Client: The target is a DUF302 domain-containing protein from Gammaproteobacteria: MIYKKQTAKSVTTAFEAMQAAVKAHGFGVLHTYDFKQTLADKGFPLAHGCIVMEVCNPKQASEVLAMDMALNMALPCRVSIYEQDGTTWIGMVPPTEQLSLISGDERIAEAARGVEAAMKEMIDEAA

The starting binder is this nanobody: EVQLVESGGGVVQPGGSLRLSCVASRIDISDSVMAWYRQTPGNQRDWLATITGRGYADYADSVKGRFTVSRDNAKNTVYLQMNSLRPEDTALYYCRDLWDGYWGQGTLVTVSS

Here is the predicted structure of the unmutated complex.
């Protein structure tokens, strides 16, 4: 259900490594959420670091949306970097699992497998 | 014209091994994510394995531990090493370029006693 790897890096350092891995694989980071900072700014402290990245391969996104526009509701791919119980994790809900919630079309699953393999490799490299 | 050509299929006994090759022409697959599928008559193609350009590999549960995907980018080729073959592995085996969407023509593997 969840793909995750632990790392000895801090959240900040793992985030920097993940940004580099995304770029090295020809993907882009569309947006980043720093939940700890955002909640603190709104008066709700969070003790643990948590950064979420929205990651996209534009060609693959274009191809799946051409098959079914409803898939936009599961795009772009999200990768999380967070602390839990003294451990830093990098993880995601795999794209094949997320897109299957919207469509059972095997062509969509096939497109998602390529993205998923690349993202697992990025996570492994950054960890 | 872009082509993916599988080879190495044949007839083997249960427990045997085969090594399949997929050679690409008129497209460089070095940076592409490549996959192996198989198909029995009347059924959809089943995903078996995926390999990234940099060598990260992932497998379907049905073949994990028995099959190994690899690549030689200098030869523009992807391989599937199939060990401990079973009668249910009998199928037409295809490679695919997942980034560019190309399929090969397939190579037949028959496992029979």
């Amino acid at each position: 259900m969840i793909y995750k790897k632990q790392t000895a890096k801090s959240v900040t350092t793992a985030f920097e490594a993940m940004q580099a891995a995304v770029k090295a694989h020809g993907f882009g980071v569309l947006h980043t959420y720093d939940f700890k900072q955002t909640l603190a700014d709104k008066g709700f402290p969070l003790a643990h670091g948590c950064i979420v990245m929205e990651v996209c391969n534009p060609k693959q996104a274009s191809e799946v949306l051409a098959m079914d526009m409803a898939l936009n509701m599961a795009l772009p791919c999200r990768v999380s970097i967070y602390e839990q119980d003294g451990t830093t994790w990098i993880g995601m809900v795999p794209p094949t699992e997320q897109l299957s919630l919207i469509s059972g079309d095997e062509r969509i699953a096939e497109a998602a497998r390529g993205v998923e393999a690349a993202m697992k490799e990025m996570i492994d490299e950054a960890a | 014209e872009v082509q993916l050509v599988e080879s190495g299929g044949g007839v083997v006994q249960p427990g045997g091994s085969l090594r399949l090759s997929c050679v690409a022409s008129r497209i460089d697959i070095s940076d592409s994510v490549m996959a192996w599928y198989r198909q029995t008559p009347g059924n959809q193609r089943d995903w078996l394995a995926t390999i990234t350009g940099r060598g990260y590999a992932d497998y379907a549960d049905s073949v994990k531990g028995r099959f190994t995907v690899s690549r030689d980018n200098a030869k523009n080729t992807v391989y599937l090493q199939m060990n401990s073959l079973r009668p249910e592995d009998t199928a037409l085996y295809y490679c695919r370029d997942l980034w560019d969407g190309y399929w090969g023509q397939g190579t037949l593997v028959t496992v029979s006693s």

Consultant: The structures and binding outcomes here all come from computed models of the complex, and none is measured.

Client: Numbering each chain sequentially, does T52K in the binder's CDR2 loop weaken the interaction?

Consultant: Yes, it is predicted to weaken it. Thr52 rests against the target's Ala117 and Glu121 and hydrogen-bonds to that glutamate. Lysine might seem a natural partner for Glu121, but the variant has no reliable modelled pose. A long side chain may not fit so close to the target helix.

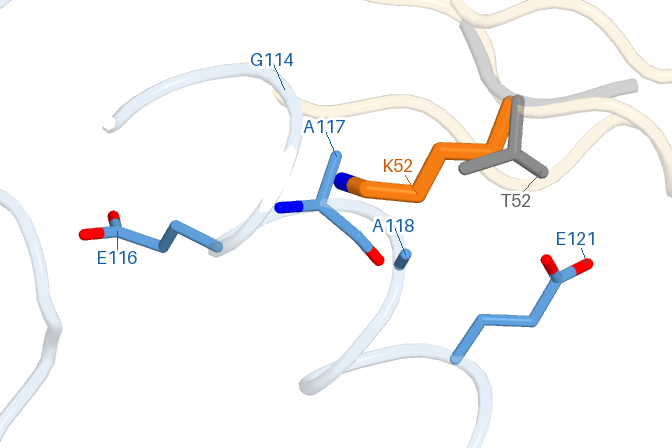
T52K overlaid on the earlier pose near target Ala117 and Glu121, with the old side chain gray, the new one orange and target residues blue. Here and below, any dashes link polar atoms that lie close in one sampled model; the text follows the consensus of the predictions, so the two can differ.

Client: How should the Y56S variant rank against the running best?

Consultant: Below it in predicted binding, so the starting design stays. Tyr56, also in CDR2, lies against the target's Lys120 and Glu121. With serine, the binder's placement is uncertain. I infer that the ring supplies a broad packing surface that a small polar group cannot replace.

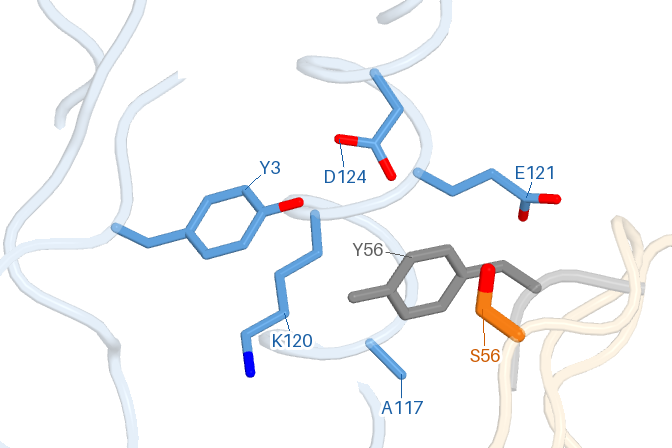
Y56S beside target Tyr3, Lys120, Glu121 and Asp124.

Client: Can T52Y be regarded as beneficial for engaging the target?

Consultant: No, it is predicted to be detrimental. Threonine's fit against target Ala117 and Glu121 gives way to a complex that cannot be modelled with confidence. Tyrosine and lysine differ chemically but are both larger than threonine, which points to limited room.

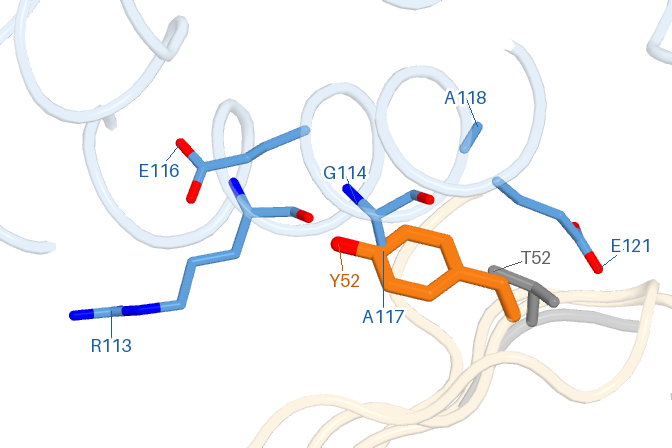
T52Y overlaid on the earlier pose near target Ala117, Ala118 and Glu121.

Client: Does T52A disrupt association with the target?

Consultant: No, predicted association improves greatly, and this variant becomes the running best. Alanine gives up the hydrogen bond to target Glu121 but still touches it and Ala117. The binder's Arg54 gains a backbone hydrogen bond to Glu121, and its framework Tyr37 gains hydrogen bonds to target Glu110 and Arg113, although binder Leu98 loses contact with Arg113. The smaller side chain probably lets the binder settle better against the helix.

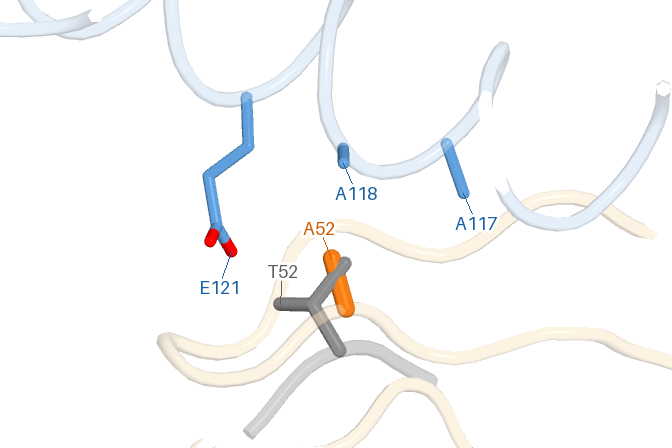
T52A facing target Ala117, Ala118 and Glu121.

Client: With Ala52 carried forward, what happens to binding in the G55D variant?

Consultant: It is expected to fall sharply. Gly55 in CDR2 hydrogen-bonds through its backbone to target Glu121, while the aspartate variant finds no convincing pose. Two neighboring carboxylates could repel each other, or any side chain might be unwelcome here.

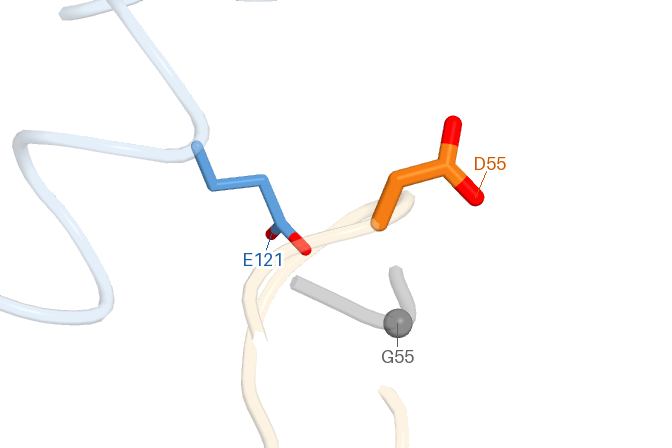
G55D overlaid on the earlier pose beside target Glu121.

Client: Does G55A weaken the interaction?

Consultant: Yes, the modelled interaction is much weaker. Even a methyl group leaves the docking uncertain, so charge alone cannot be the problem. Glycine may allow a backbone shape or a close approach that the hydrogen bond to target Glu121 needs.

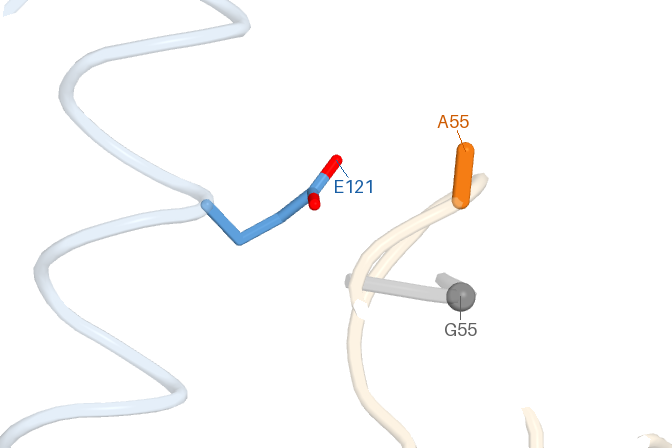
G55A beside target Glu121.

Client: Where does G53W rank against the running best?

Consultant: Far below it in the predictions. Gly53 in CDR2 only grazes target Glu121. Tryptophan adds a backbone hydrogen bond to that residue and leans on target His25 and Ala118, while binder Arg96 gains packing with target Glu110. However, binder Tyr37 loses its hydrogen bond to target Arg113, and binder Arg54 loses both its bond to the target's Ala24 backbone and its packing against Glu121. Accommodating the double ring may cost more than it brings.

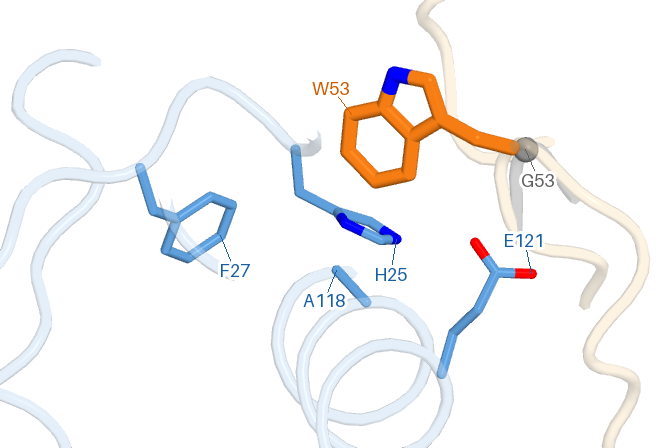
G53W among target His25, Phe27, Ala118 and Glu121.

Client: Is R96Q beneficial for engagement?

Consultant: No, it is predicted to be very detrimental. Arg96 in the binder's CDR3 forms a salt bridge with target Glu110. Glutamine is polar but uncharged, and no dependable pose emerges with it, suggesting that the charge pair is an important anchor.

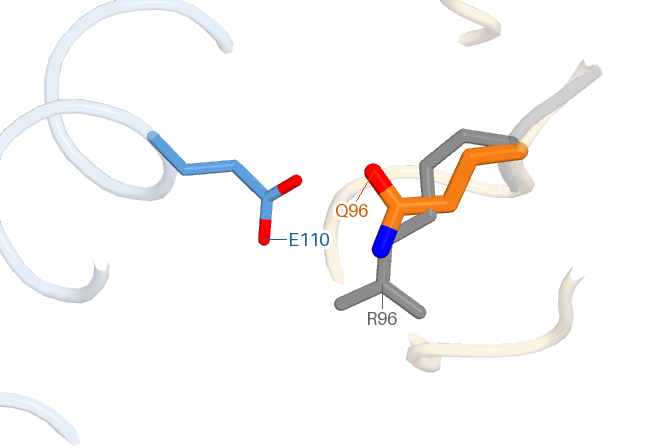
R96Q overlaid on the earlier pose opposite target Glu110.

Client: Does D58L disrupt association?

Consultant: No, computed association is essentially unaffected, and the running best keeps Asp58. This CDR2 aspartate forms a salt bridge with target Lys120 but also sits near the like-charged Glu116. Leucine trades both for packing against target Arg113, Glu116 and Ala117, while binder Arg54 loses a hydrogen bond to target His25. The gains and losses appear to cancel.

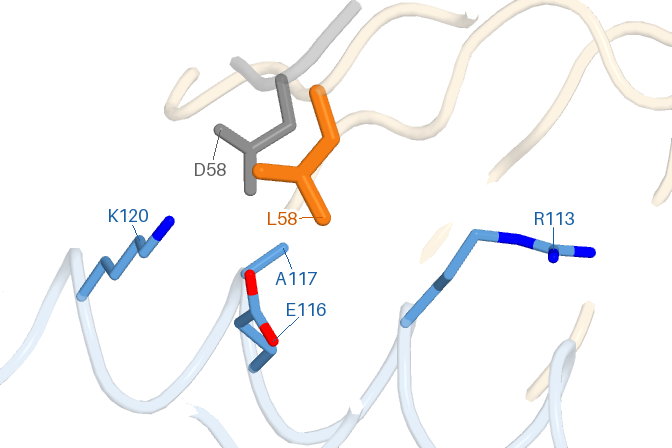
D58L near target Arg113, Glu116, Ala117 and Lys120.

Client: What happens to binding with A52R?

Consultant: Predicted binding drops steeply. Ala52 tucks against target Ala117 and Glu121, whereas arginine leaves the binder without a well-defined position. As with lysine, bulk seems to outweigh any attraction to the glutamate.

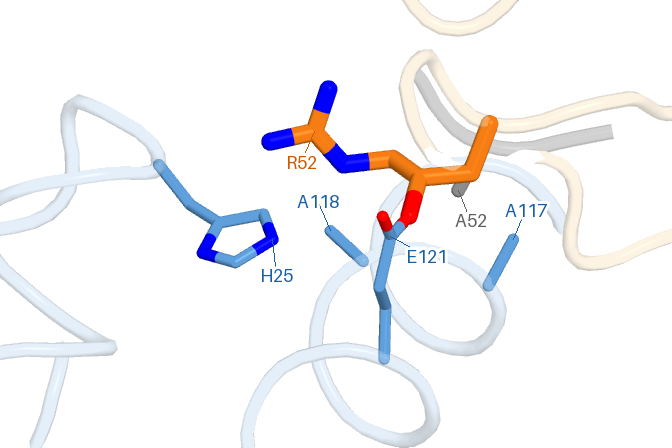
A52R near target His25, Ala117, Ala118 and Glu121.

Client: Does R54Y weaken the interaction?

Consultant: Yes, severely, according to the prediction. Arg54 in CDR2 forms a salt bridge with target Glu125 and hydrogen-bonds to target His25 and the backbone of Ala24. It also meets Glu121 through packing and a backbone hydrogen bond. The tyrosine variant cannot be placed reliably, plausibly because a rigid, neutral ring lacks arginine's charge and multiple hydrogen-bond donors.

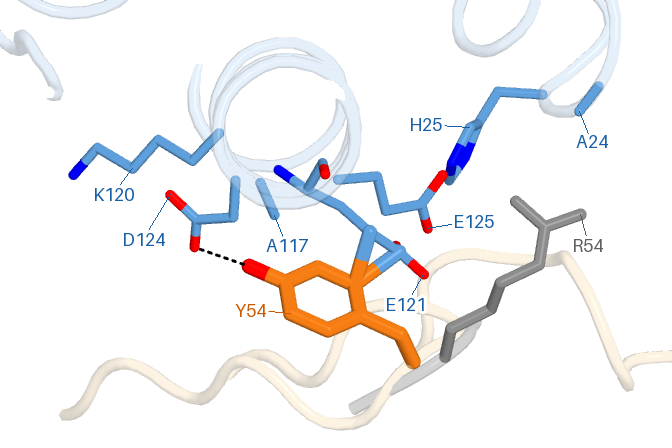
R54Y among target Ala24, His25, Glu121 and Glu125.

Client: How should G55T be ranked against the running best?

Consultant: Far below it in modelled binding. Glycine's backbone bonds to target Glu121, but with threonine there is no trustworthy pose to inspect. A branched side chain restricts the backbone and takes up space, and either could unsettle this part of the loop.

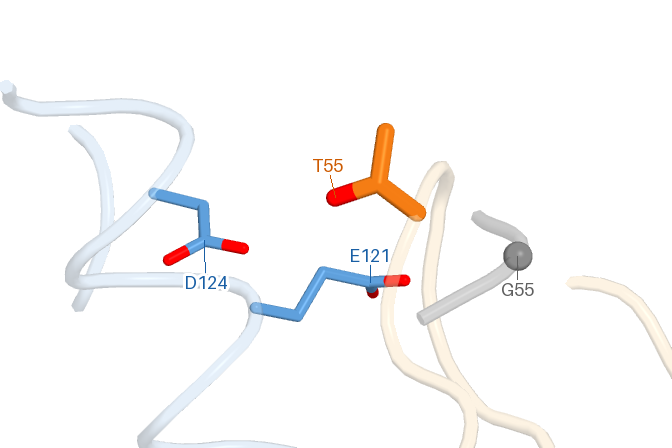
G55T overlaid on the earlier pose near target Glu121 and Asp124.

Client: Can D58Y be counted as beneficial?

Consultant: No, it is computed to be strongly detrimental. Tyrosine gives up the salt bridge to target Lys120, lies against Arg113 and Ala117, and hydrogen-bonds to the Arg113 backbone. Binder Arg54 gains packing with target Glu125 but loses its bond to Ala24, and binder Tyr56 gains a hydrogen bond to target Lys120 but loses contact with Asp124. Leucine also removes the salt bridge and is tolerated, so the ring may be disturbing its neighbors, though the contacts do not clearly explain so large a drop.

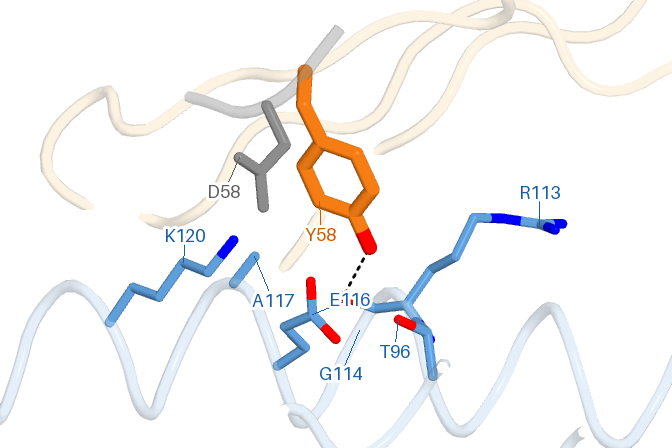
D58Y near target Arg113, Glu116, Ala117 and Lys120.

Client: Does G55S disrupt the binder's association?

Consultant: Yes, predicted association is badly disrupted. Serine, like aspartate, alanine and threonine, yields no credible arrangement. Since even small replacements fare poorly, the loop's backbone contact with target Glu121 seems to depend on having no side chain here.

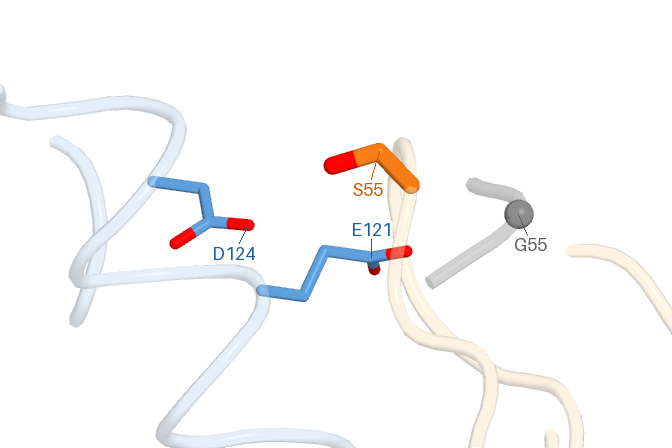
G55S overlaid on the earlier pose near target Glu121 and Asp124.

Client: What happens to binding in the Y56F variant?

Consultant: It is expected to stay put, and Tyr56 is retained. Both rings sit against target Tyr3, Lys120, Glu121 and Asp124, and both residues make a backbone hydrogen bond to Glu121. Set beside the serine result, this suggests that the ring matters and the hydroxyl is dispensable.

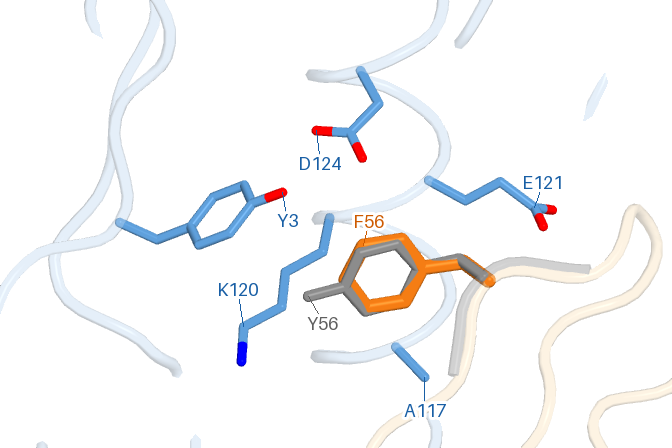
Y56F against target Tyr3, Lys120, Glu121 and Asp124.

Client: Does G53Y weaken the interaction?

Consultant: No, the predicted interaction tightens, making this the running best. Where glycine scarcely reaches target Glu121, tyrosine makes a backbone hydrogen bond to it, rests against target His25 and hydrogen-bonds to the His25 backbone. Binder Arg54 loses its Ala24 bond and Glu121 packing, just as with tryptophan. The difference may be that tyrosine adds the bond to His25 and preserves the one between binder Tyr37 and target Arg113.

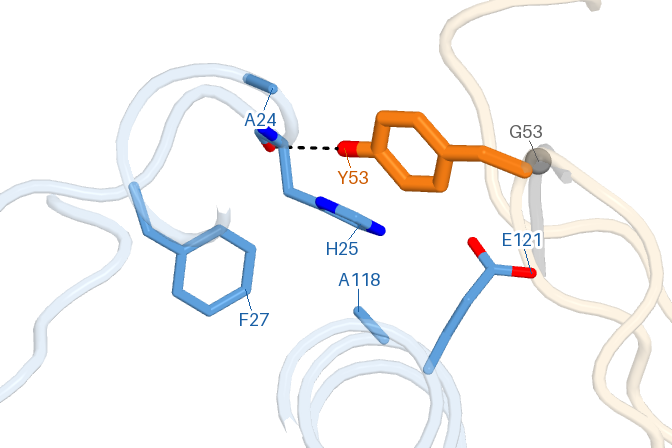
G53Y among target Ala24, His25, Phe27, Ala118 and Glu121.

Client: With Tyr53 carried forward, how does A52K rank against the running best?

Consultant: Far below it in predicted binding, so alanine stays. Its close fit against target Ala117 and Glu121 is replaced by an unresolved pose. Lysine fares poorly with either glycine or tyrosine next door, which supports the idea of a cramped site.

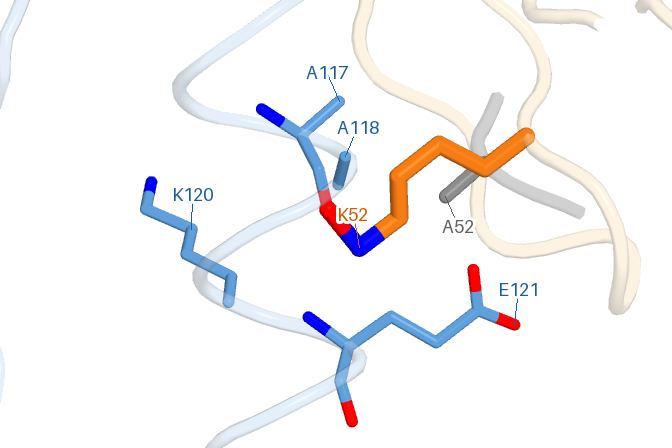
A52K near target Ala117, Ala118, Lys120 and Glu121.

Client: Which design is best overall?

Consultant: The one carrying T52A and G53Y, which has a confidently modelled interface and is predicted to bind far better than the start: EVQLVESGGGVVQPGGSLRLSCVASRIDISDSVMAWYRQTPGNQRDWLATIAYRGYADYADSVKGRFTVSRDNAKNTVYLQMNSLRPEDTALYYCRDLWDGYWGQGTLVTVSS

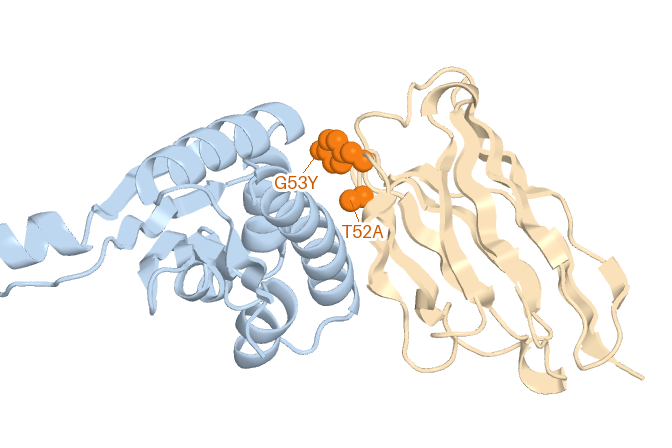
The whole final complex, with the target pale blue, the binder pale orange and the side chains changed by T52A and G53Y as orange spheres.

Client: What does this target want from a binder?

Consultant: The predictions favor a CDR2 loop fitted closely around target Glu121, with backbone hydrogen bonds from binder positions 53 through 56. That goes with a small alanine at 52, tyrosine at 53 reaching target His25, arginine at 54 pairing with target Glu125, glycine at 55, and tyrosine or phenylalanine at 56. Position 58 accepts aspartate or leucine.

Beyond that loop, they favor keeping binder Arg96 paired with target Glu110. In the framework, Tyr37 bonds to target Glu110 and Arg113, and Trp47 rests on Arg113. In CDR3, Leu98 touches target Glu110, and Trp99 covers target Phe27, Gln60, Gly114 and Val115. No variant changes these four binder residues, so their value is inferred from contacts alone.

The predictions argue against bulky residues at 52, tryptophan at 53, replacing Gly55, shrinking the ring at 56 to serine, tyrosine at 58, and giving up the arginine at 54 or 96.